# A nanobody against 7,8-dihydroneopterin aldolase

The target is 7,8-dihydroneopterin aldolase, a folate-biosynthesis enzyme, from *Pelagibaculum spongiae*.

Target sequence: MSDTVFIHDLQFPAIIGIMDHERLQRQTVSMDIEFTTDISKAAASGNIEDTVSYAEVAERVTELAQNGEYLLVESLAEDSAQLILQSYSAIEQVTIKVAKPDILPNAGAVGVKIERRR

Starting nanobody: EVQLVESGGGLVQAGESLRLSCAASGSTSDIIVSGWYRQPPGKQREGVAAILFSGRTNYAESVKGRFAISKANAKNTVYLQMNSLRPEDTAVYYCKVHKGFKDYWGQGTQVTVSS

Predicted structure:
């Protein structure tokens, strides 16, 4: 399966990081999420129930990040992948990028990108 | 809907231990975070410990090294082991779970630590 569904630059405030100011103040988290799924059935039927809802995936990952108070972007990425794969049996592979766009003055963002398979 | 039943509170002396339990029933699939909060006398409710669906934990600084949160997924139960208790740990302790963008709270259990 080579088709992917993507969510690009999903942004929300969250507690993330190990520094004292990061534990006390929410900062912007940016995520990219891609997952492989079979889109041919939904394309043929026009039925939204034949595909994985990217809106639901985005909401659930945001909910996780905003309630998890993660120390590491690596941990948020890993748990997000685990959540998606456990929740949606139709998803075979997911790629997650978690970034902090505001942490370094001289960089656009810093973060981690992972790929996980069923 | 999730229902929470807390147990294990009581009166103890400083230095002793208690173990709180929070049994969840109802629609318990998809709980993403379970945790313990406490409300000391005359103060606002504060977070104590949380455990994520993945097993990751976090703790308030004031309890690190003394308290341990754990869960038994087969029993839908979350535990808080409280060691080396201090008078300032005196509070009503509340269990909370987060599911489906909604918080569910227990009734609270009193923990009193005498010096």
């Amino acid at each position: 399966m080579s088709d992917t569904v993507f969510i690009h630059d999903l942004q929300f405030p969250a507690i993330i990081g190990i520094m004292d100011h990061e534990r006390l103040q929410r900062q912007t988290v940016s995520m990219d999420i891609e997952f492989t799924t079979d889109i041919s059935k939904a394309a043929a039927s026009g039925n939204i129930e034949d595909t994985v809802s990217y809106a639901e995936v985005a909401e659930r990952v945001t909910e996780l990040a905003q309630n998890g108070e993660y120390l590491l972007v690596e941990s948020l990425a890993e748990d997000s992948a685990q959540l998606i794969l456990q929740s949606y049996s139709a998803i075979e592979q997911v790629t997650i990028k978690v970034a902090k766009p505001d942490i370094l003055p001289n960089a656009g963002a810093v973060g981690v990108k992972i790929e996980r398979r069923r | 809907e999730v229902q929470l039943v807390e147990s294990g509170g009581g009166l103890v002396q400083a230095g002793e231990s208690l173990r709180l339990s929070c049994a969840a029933s109802g629609s318990t699939s998809d709980i993403i975070v379970s945790g313990w909060y406490r409300q000391p006398p005359g103060k606002q409710r504060e977070g104590v410990a949380a455990i994520l669906f993945s097993g990751r934990t976090n703790y308030a600084e004031s309890v690190k090294g003394r308290f341990a949160i754990s869960k038994a997924n087969a029993k839908n139960t979350v535990y808080l082991q409280m060691n080396s208790l201090r008078p300032e740990d005196t509070a009503v302790y509340y269990c909370k779970v987060h599911k489906g963008f909604k918080d569910y709270w227990g009734q609270g259990t009193q923990v009193t630590v005498s010096s």

Both chains are numbered sequentially, without an antibody numbering scheme. The target's site consists mainly of helical stretches, Glu59 to Asn67 and Ser75 to Gln86, and the Gly68–Leu71 loop between them. It mixes acidic and hydrophobic side chains.

All structures and changes in binding here come from computation, not experiment. Each round mutates the template, the best design so far, and is compared with it.

## Round 1: Leu52→Phe

Leu52, in the nanobody's CDR2, rests against target Gly68 and Tyr70. With Phe, the design comes out far behind in the prediction. No reliable binding pose emerges, so contacts cannot explain the result. Leu stays.

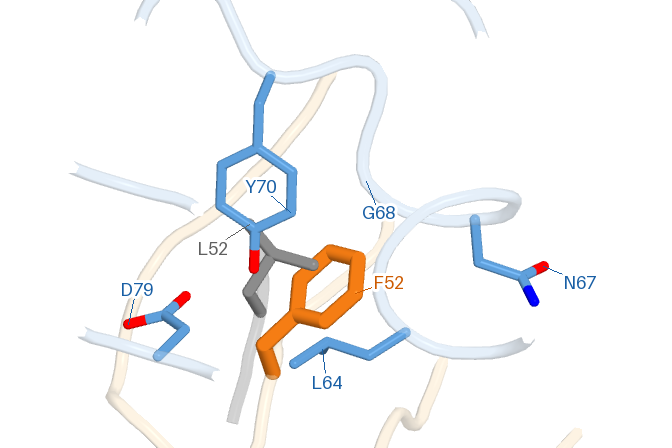
Leu52→Phe near target Gly68 and Tyr70, with the old side chain gray, the new one orange and target residues blue. In every panel, a dashed line is a polar contact in that particular model; only those that persist from model to model count as bonds in the text.

## Round 2: Asn58→Gln, Gly100→Asp and Phe101→Tyr

CDR2's Asn58 hydrogen-bonds to the backbone of target Gly68. In CDR3, Gly100 grazes target Glu63, while Phe101 lies against Glu59 and Glu63, bonding to the latter through its backbone.

The modelled interface improves, and all three mutations enter the template. Gln58 keeps its predecessor's bond, Asp100's backbone bonds to target Glu63, and Tyr101 adds a hydrogen bond to the Glu59 backbone. These additions may help, but no mutation can be credited alone.

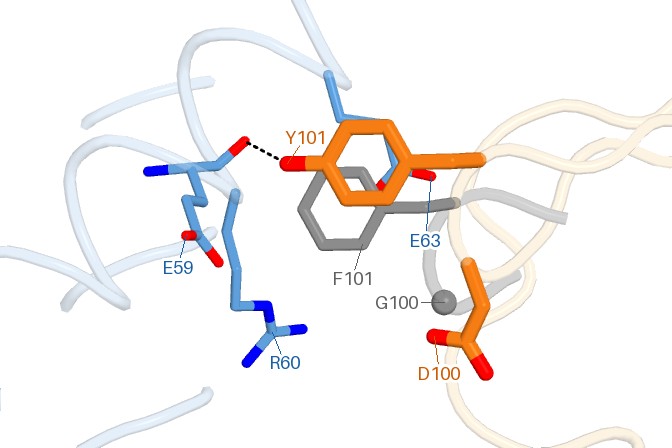
Phe101→Tyr and Gly100→Asp beside target Glu59, Arg60 and Glu63.

## Round 3: His98→Arg

His98, in CDR3, touches and hydrogen-bonds to target Glu63 and Asn67. The Arg variant scores far below the template and has no dependable pose. Its charge should suit a glutamate, so its length may be the difficulty.

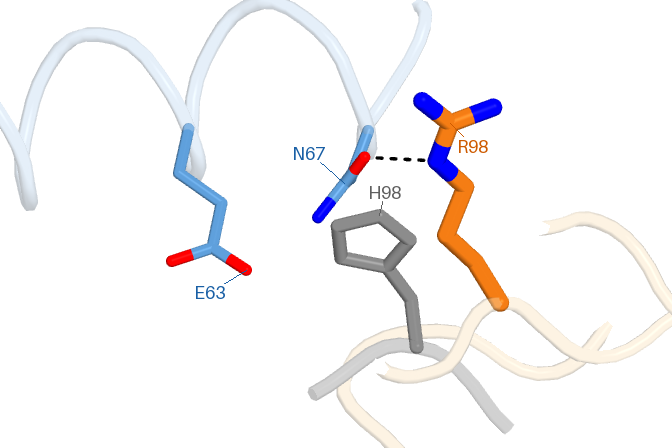
His98→Arg beside target Glu63 and Asn67.

## Round 4: Gln58→Arg

Gln58 hydrogen-bonds to the backbone of target Gly68. The prediction is about level, and Gln remains. Arg keeps that bond and forms a salt bridge against target Glu69, an attraction perhaps offset by the cost of shedding water.

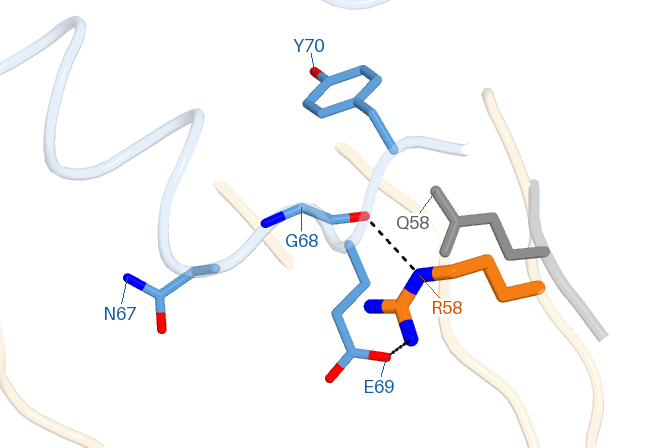
Gln58→Arg at the target loop around Gly68 and Glu69.

## Round 5: His98→Ser

His98 spans target Glu63 and Asn67. Ser scores about the same, so His is retained. The shorter side chain holds only Asn67, and nanobody Arg56 leaves target Tyr70. Gln58, however, gains bonds to the backbone of target Glu69 and Leu71, which may compensate.

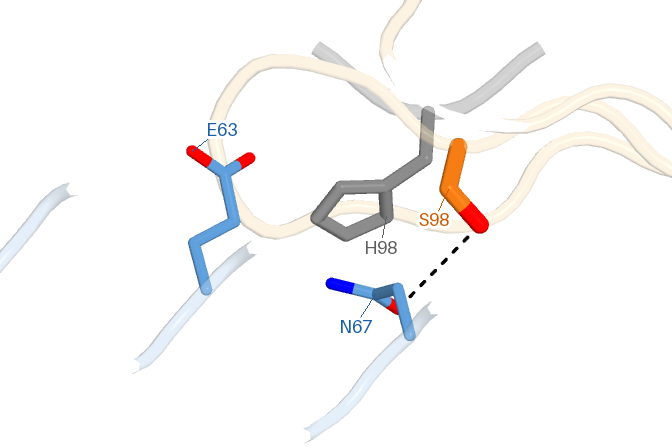
His98→Ser beside target Glu63 and Asn67.

## Round 6: Asp100→Tyr

Asp100 bonds to target Glu63 through its own backbone. With Tyr, the modelled interface deteriorates, and Asp stays. That bond survives, but neighbouring Tyr101 loses its bond to the target Glu59 backbone, suggesting that the large ring disturbs CDR3.

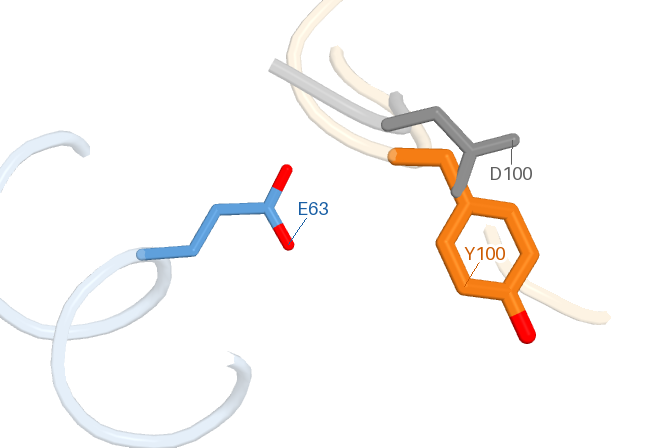
Asp100→Tyr near target Glu63.

## Round 7: Ser54→Thr, His98→Asn and Tyr101→Phe

CDR2's Ser54 hydrogen-bonds to target Asp79, His98 to Glu63 and Asn67, and Tyr101 to the Glu59 backbone. The combination is inferior by the score and is dropped.

Thr54 keeps its bond and adds packing on target Asp79 and Gln82, but Asn98 loses Glu63 and Phe101 cannot make the hydroxyl's bond. These losses could matter, though their effects are not separated.

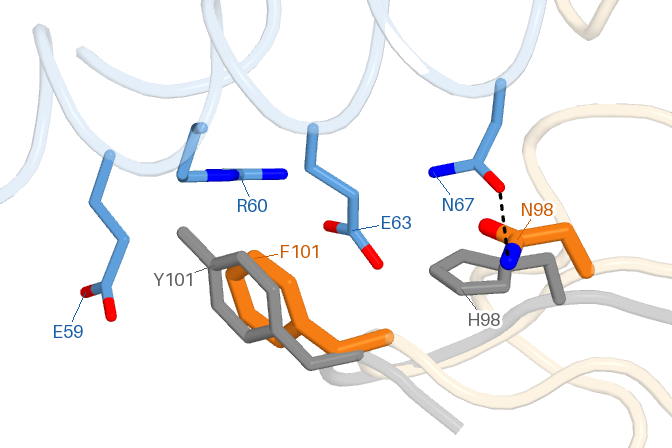
Tyr101→Phe and His98→Asn near target Glu59, Glu63 and Asn67.

## Round 8: Tyr101→Trp

Tyr101 covers target Glu59 and Glu63, with a hydrogen bond to the Glu59 backbone. Trp comes out ahead in the prediction and joins the template.

The indole extends the packing to target Thr62 and hydrogen-bonds to the Glu59 side chain, while the backbone bond to Glu63 persists. A broad ring with an NH donor probably suits this acidic helix face.

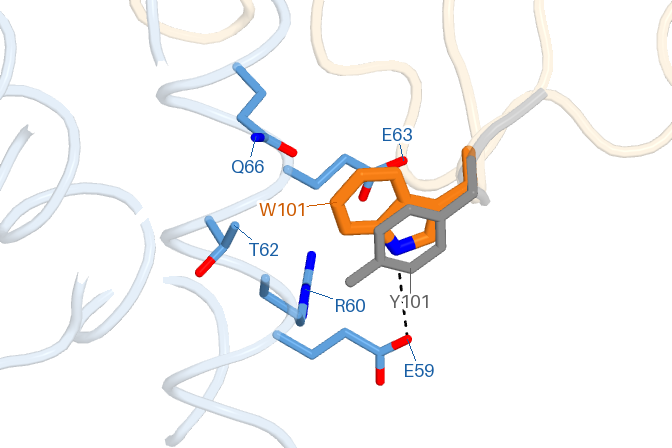
Tyr101→Trp against target Glu59, Thr62 and Glu63.

## Round 9: Asp100→Asn

Asp100 meets target Glu63 only through its backbone. Asn leaves the score essentially unchanged and is not adopted. The bond persists, and nanobody Gln58 gains one to the target Glu69 backbone. Charge at position 100 appears unimportant.

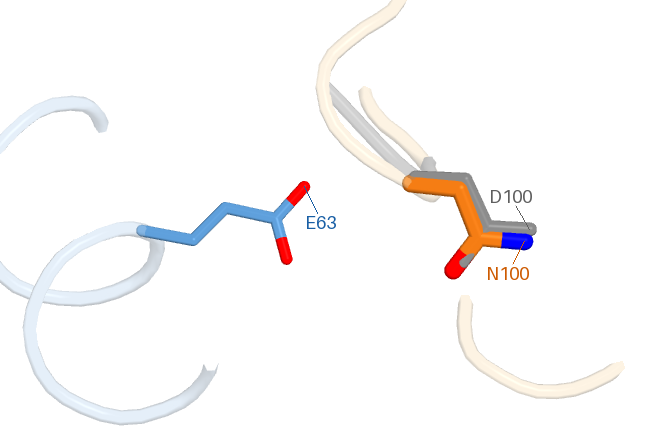
Asp100→Asn near target Glu63.

## Round 10: Phe53→Val, Ser54→Val and His98→Gly

CDR2's Phe53 nestles among target Leu64, Asp79, Gln82 and Leu83. Ser54 bonds to target Asp79, and His98 to Glu63 and Asn67. This variant scores far below the template and is discarded.

Val53 scarcely reaches the leucines, Val54 packs without a hydrogen bond, and Gly98 makes no lasting contact. Nanobody Arg56 also loses its bond to target Ser75. New packing by nanobody Ile32 and Leu52 apparently cannot offset the combined losses.

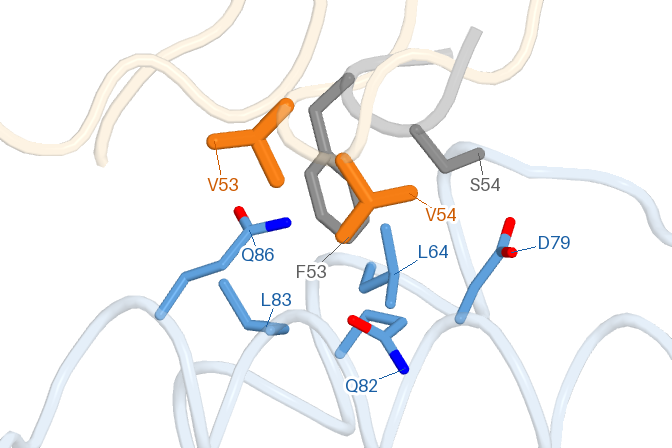
Phe53→Val and Ser54→Val facing target Leu64, Asp79, Gln82 and Leu83.

## Round 11: Asp100→His

Asp100 supplies a backbone bond to target Glu63. His is level by the score, so Asp remains. The contacts mirror those with Asn, suggesting that this position tolerates moderately sized polar side chains.

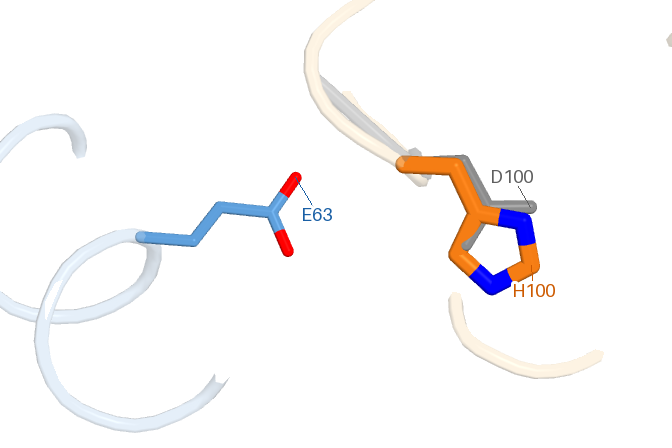
Asp100→His near target Glu63.

## Round 12: Leu52→Phe

In the present template, Leu52 touches target Tyr70. Phe is superior by the score and is carried forward.

The ring contacts both Gly68 and Tyr70 of the target. Nanobody Ile32 gains target Leu64, framework Tyr37 bonds to Glu69, and Arg56 shifts its packing from Tyr70 to Asp79. Meanwhile nanobody Asp30 loses its salt bridge to target Arg60, and Val33 leaves Asn67. The nanobody seems to settle differently. Given round 1, the benefit probably depends on the intervening changes at positions 58, 100 and 101.

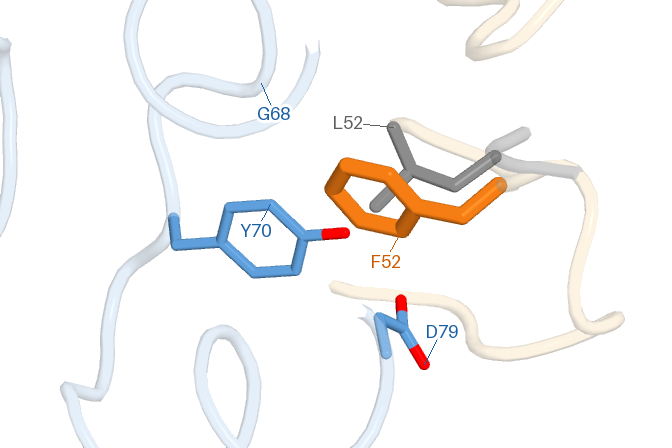
Leu52→Phe beside target Gly68, Tyr70 and Asp79.

## Round 13: Phe52→Val

Phe52 lies against target Gly68 and Tyr70. Val comes out behind in the prediction, and Phe stays. Val only brushes the target, and the surrounding contact changes of round 12 reverse, suggesting that the ring's reach sustains that arrangement.

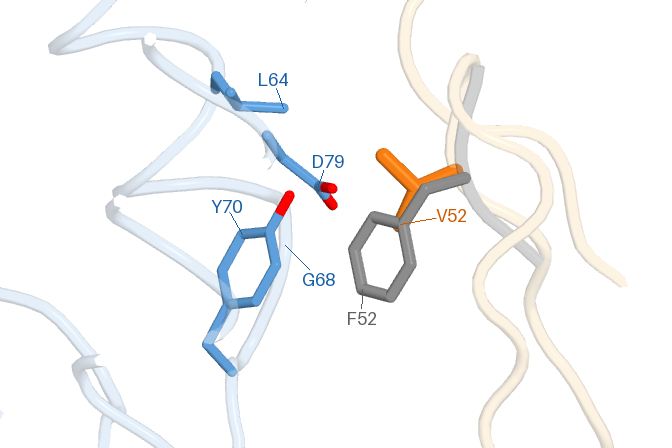
Phe52→Val near target Leu64, Gly68, Tyr70 and Asp79.

## Round 14: Ile32→Leu

Ile32, in CDR1, contacts target Glu63 and Leu64. The prediction hardly moves, and Ile is kept. Leu touches only Glu63, and nanobody Tyr37 loses its bond to target Glu69, so neither lost contact seems essential.

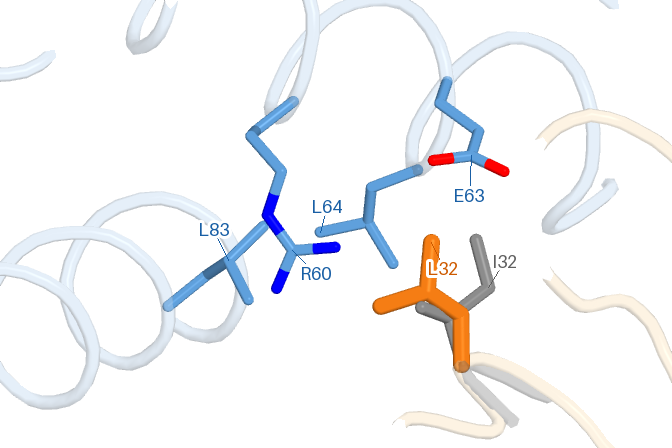
Ile32→Leu beside target Glu63 and Leu64.

## Round 15: Phe53→Tyr

Phe53 sits among target Leu64, Asp79, Gln82 and Leu83. Tyr scores on a par with it, leaving the template unchanged. The packing is preserved, and the hydroxyl bonds to the backbone of target Asp79 and Leu83, perhaps merely repaying the cost of its burial.

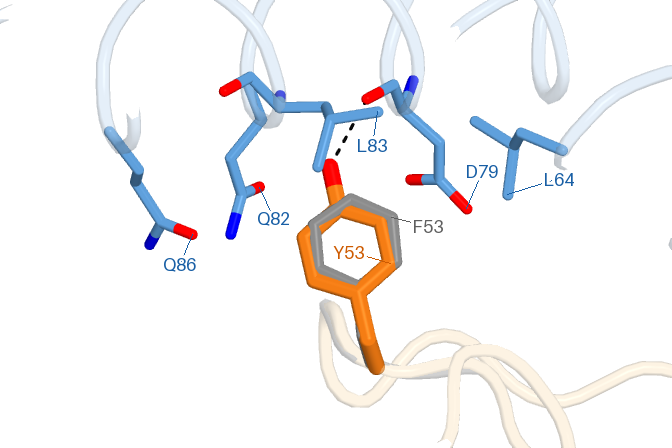
Phe53→Tyr among target Leu64, Asp79, Gln82 and Leu83.

## Round 16: Ser54→Arg

Ser54 hydrogen-bonds to target Asp79. With Arg, the modelled interface deteriorates sharply, and Ser stays. Arg forms a salt bridge with Asp79 and rests on Gln82, while nanobody Arg56 regains target Tyr70. These contacts do not explain the decline, though crowding beside Arg56, which already pairs with Asp79, is plausible.

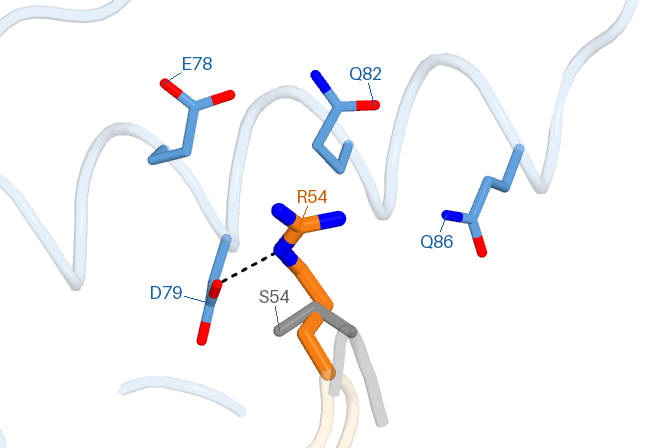
Ser54→Arg near target Asp79 and Gln82.

## What the predictions favor

The best design is the round 12 template, carrying Leu52→Phe, Asn58→Gln, Gly100→Asp and Phe101→Trp. It scores far above the starting nanobody, with a confidently predicted interface.

Final nanobody: EVQLVESGGGLVQAGESLRLSCAASGSTSDIIVSGWYRQPPGKQREGVAAIFFSGRTQYAESVKGRFAISKANAKNTVYLQMNSLRPEDTAVYYCKVHKDWKDYWGQGTQVTVSS

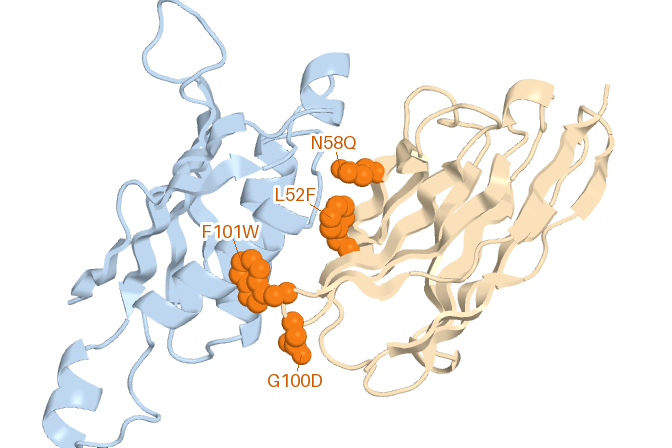
The final complex, with the target pale blue, the nanobody pale orange and mutated side chains as orange spheres.

The predictions favor aromatic side chains on the nanobody: Trp101 along target Glu59, Thr62 and Glu63, Phe or Tyr at 53 against Leu64 and Leu83, and, with the other mutations present, Phe52 against Gly68 and Tyr70.

Polar contacts surround these rings. Small Ser54 and charged Arg56 engage target Asp79, Gln58 bonds to the target loop's backbone, and Tyr37 and Lys96 meet target Glu69. Nanobody position 98 accepts His or Ser facing target Asn67, position 100 accepts Asp, Asn or His, and position 32 accepts Ile or Leu.

The predictions disfavor Val at 52, Tyr at 100, and stripping positions 53, 54 and 98 of their aromatic and polar groups together. Despite the site's acidity, added arginine brings no predicted gain: it is neutral at 58 and best avoided at 54 and 98.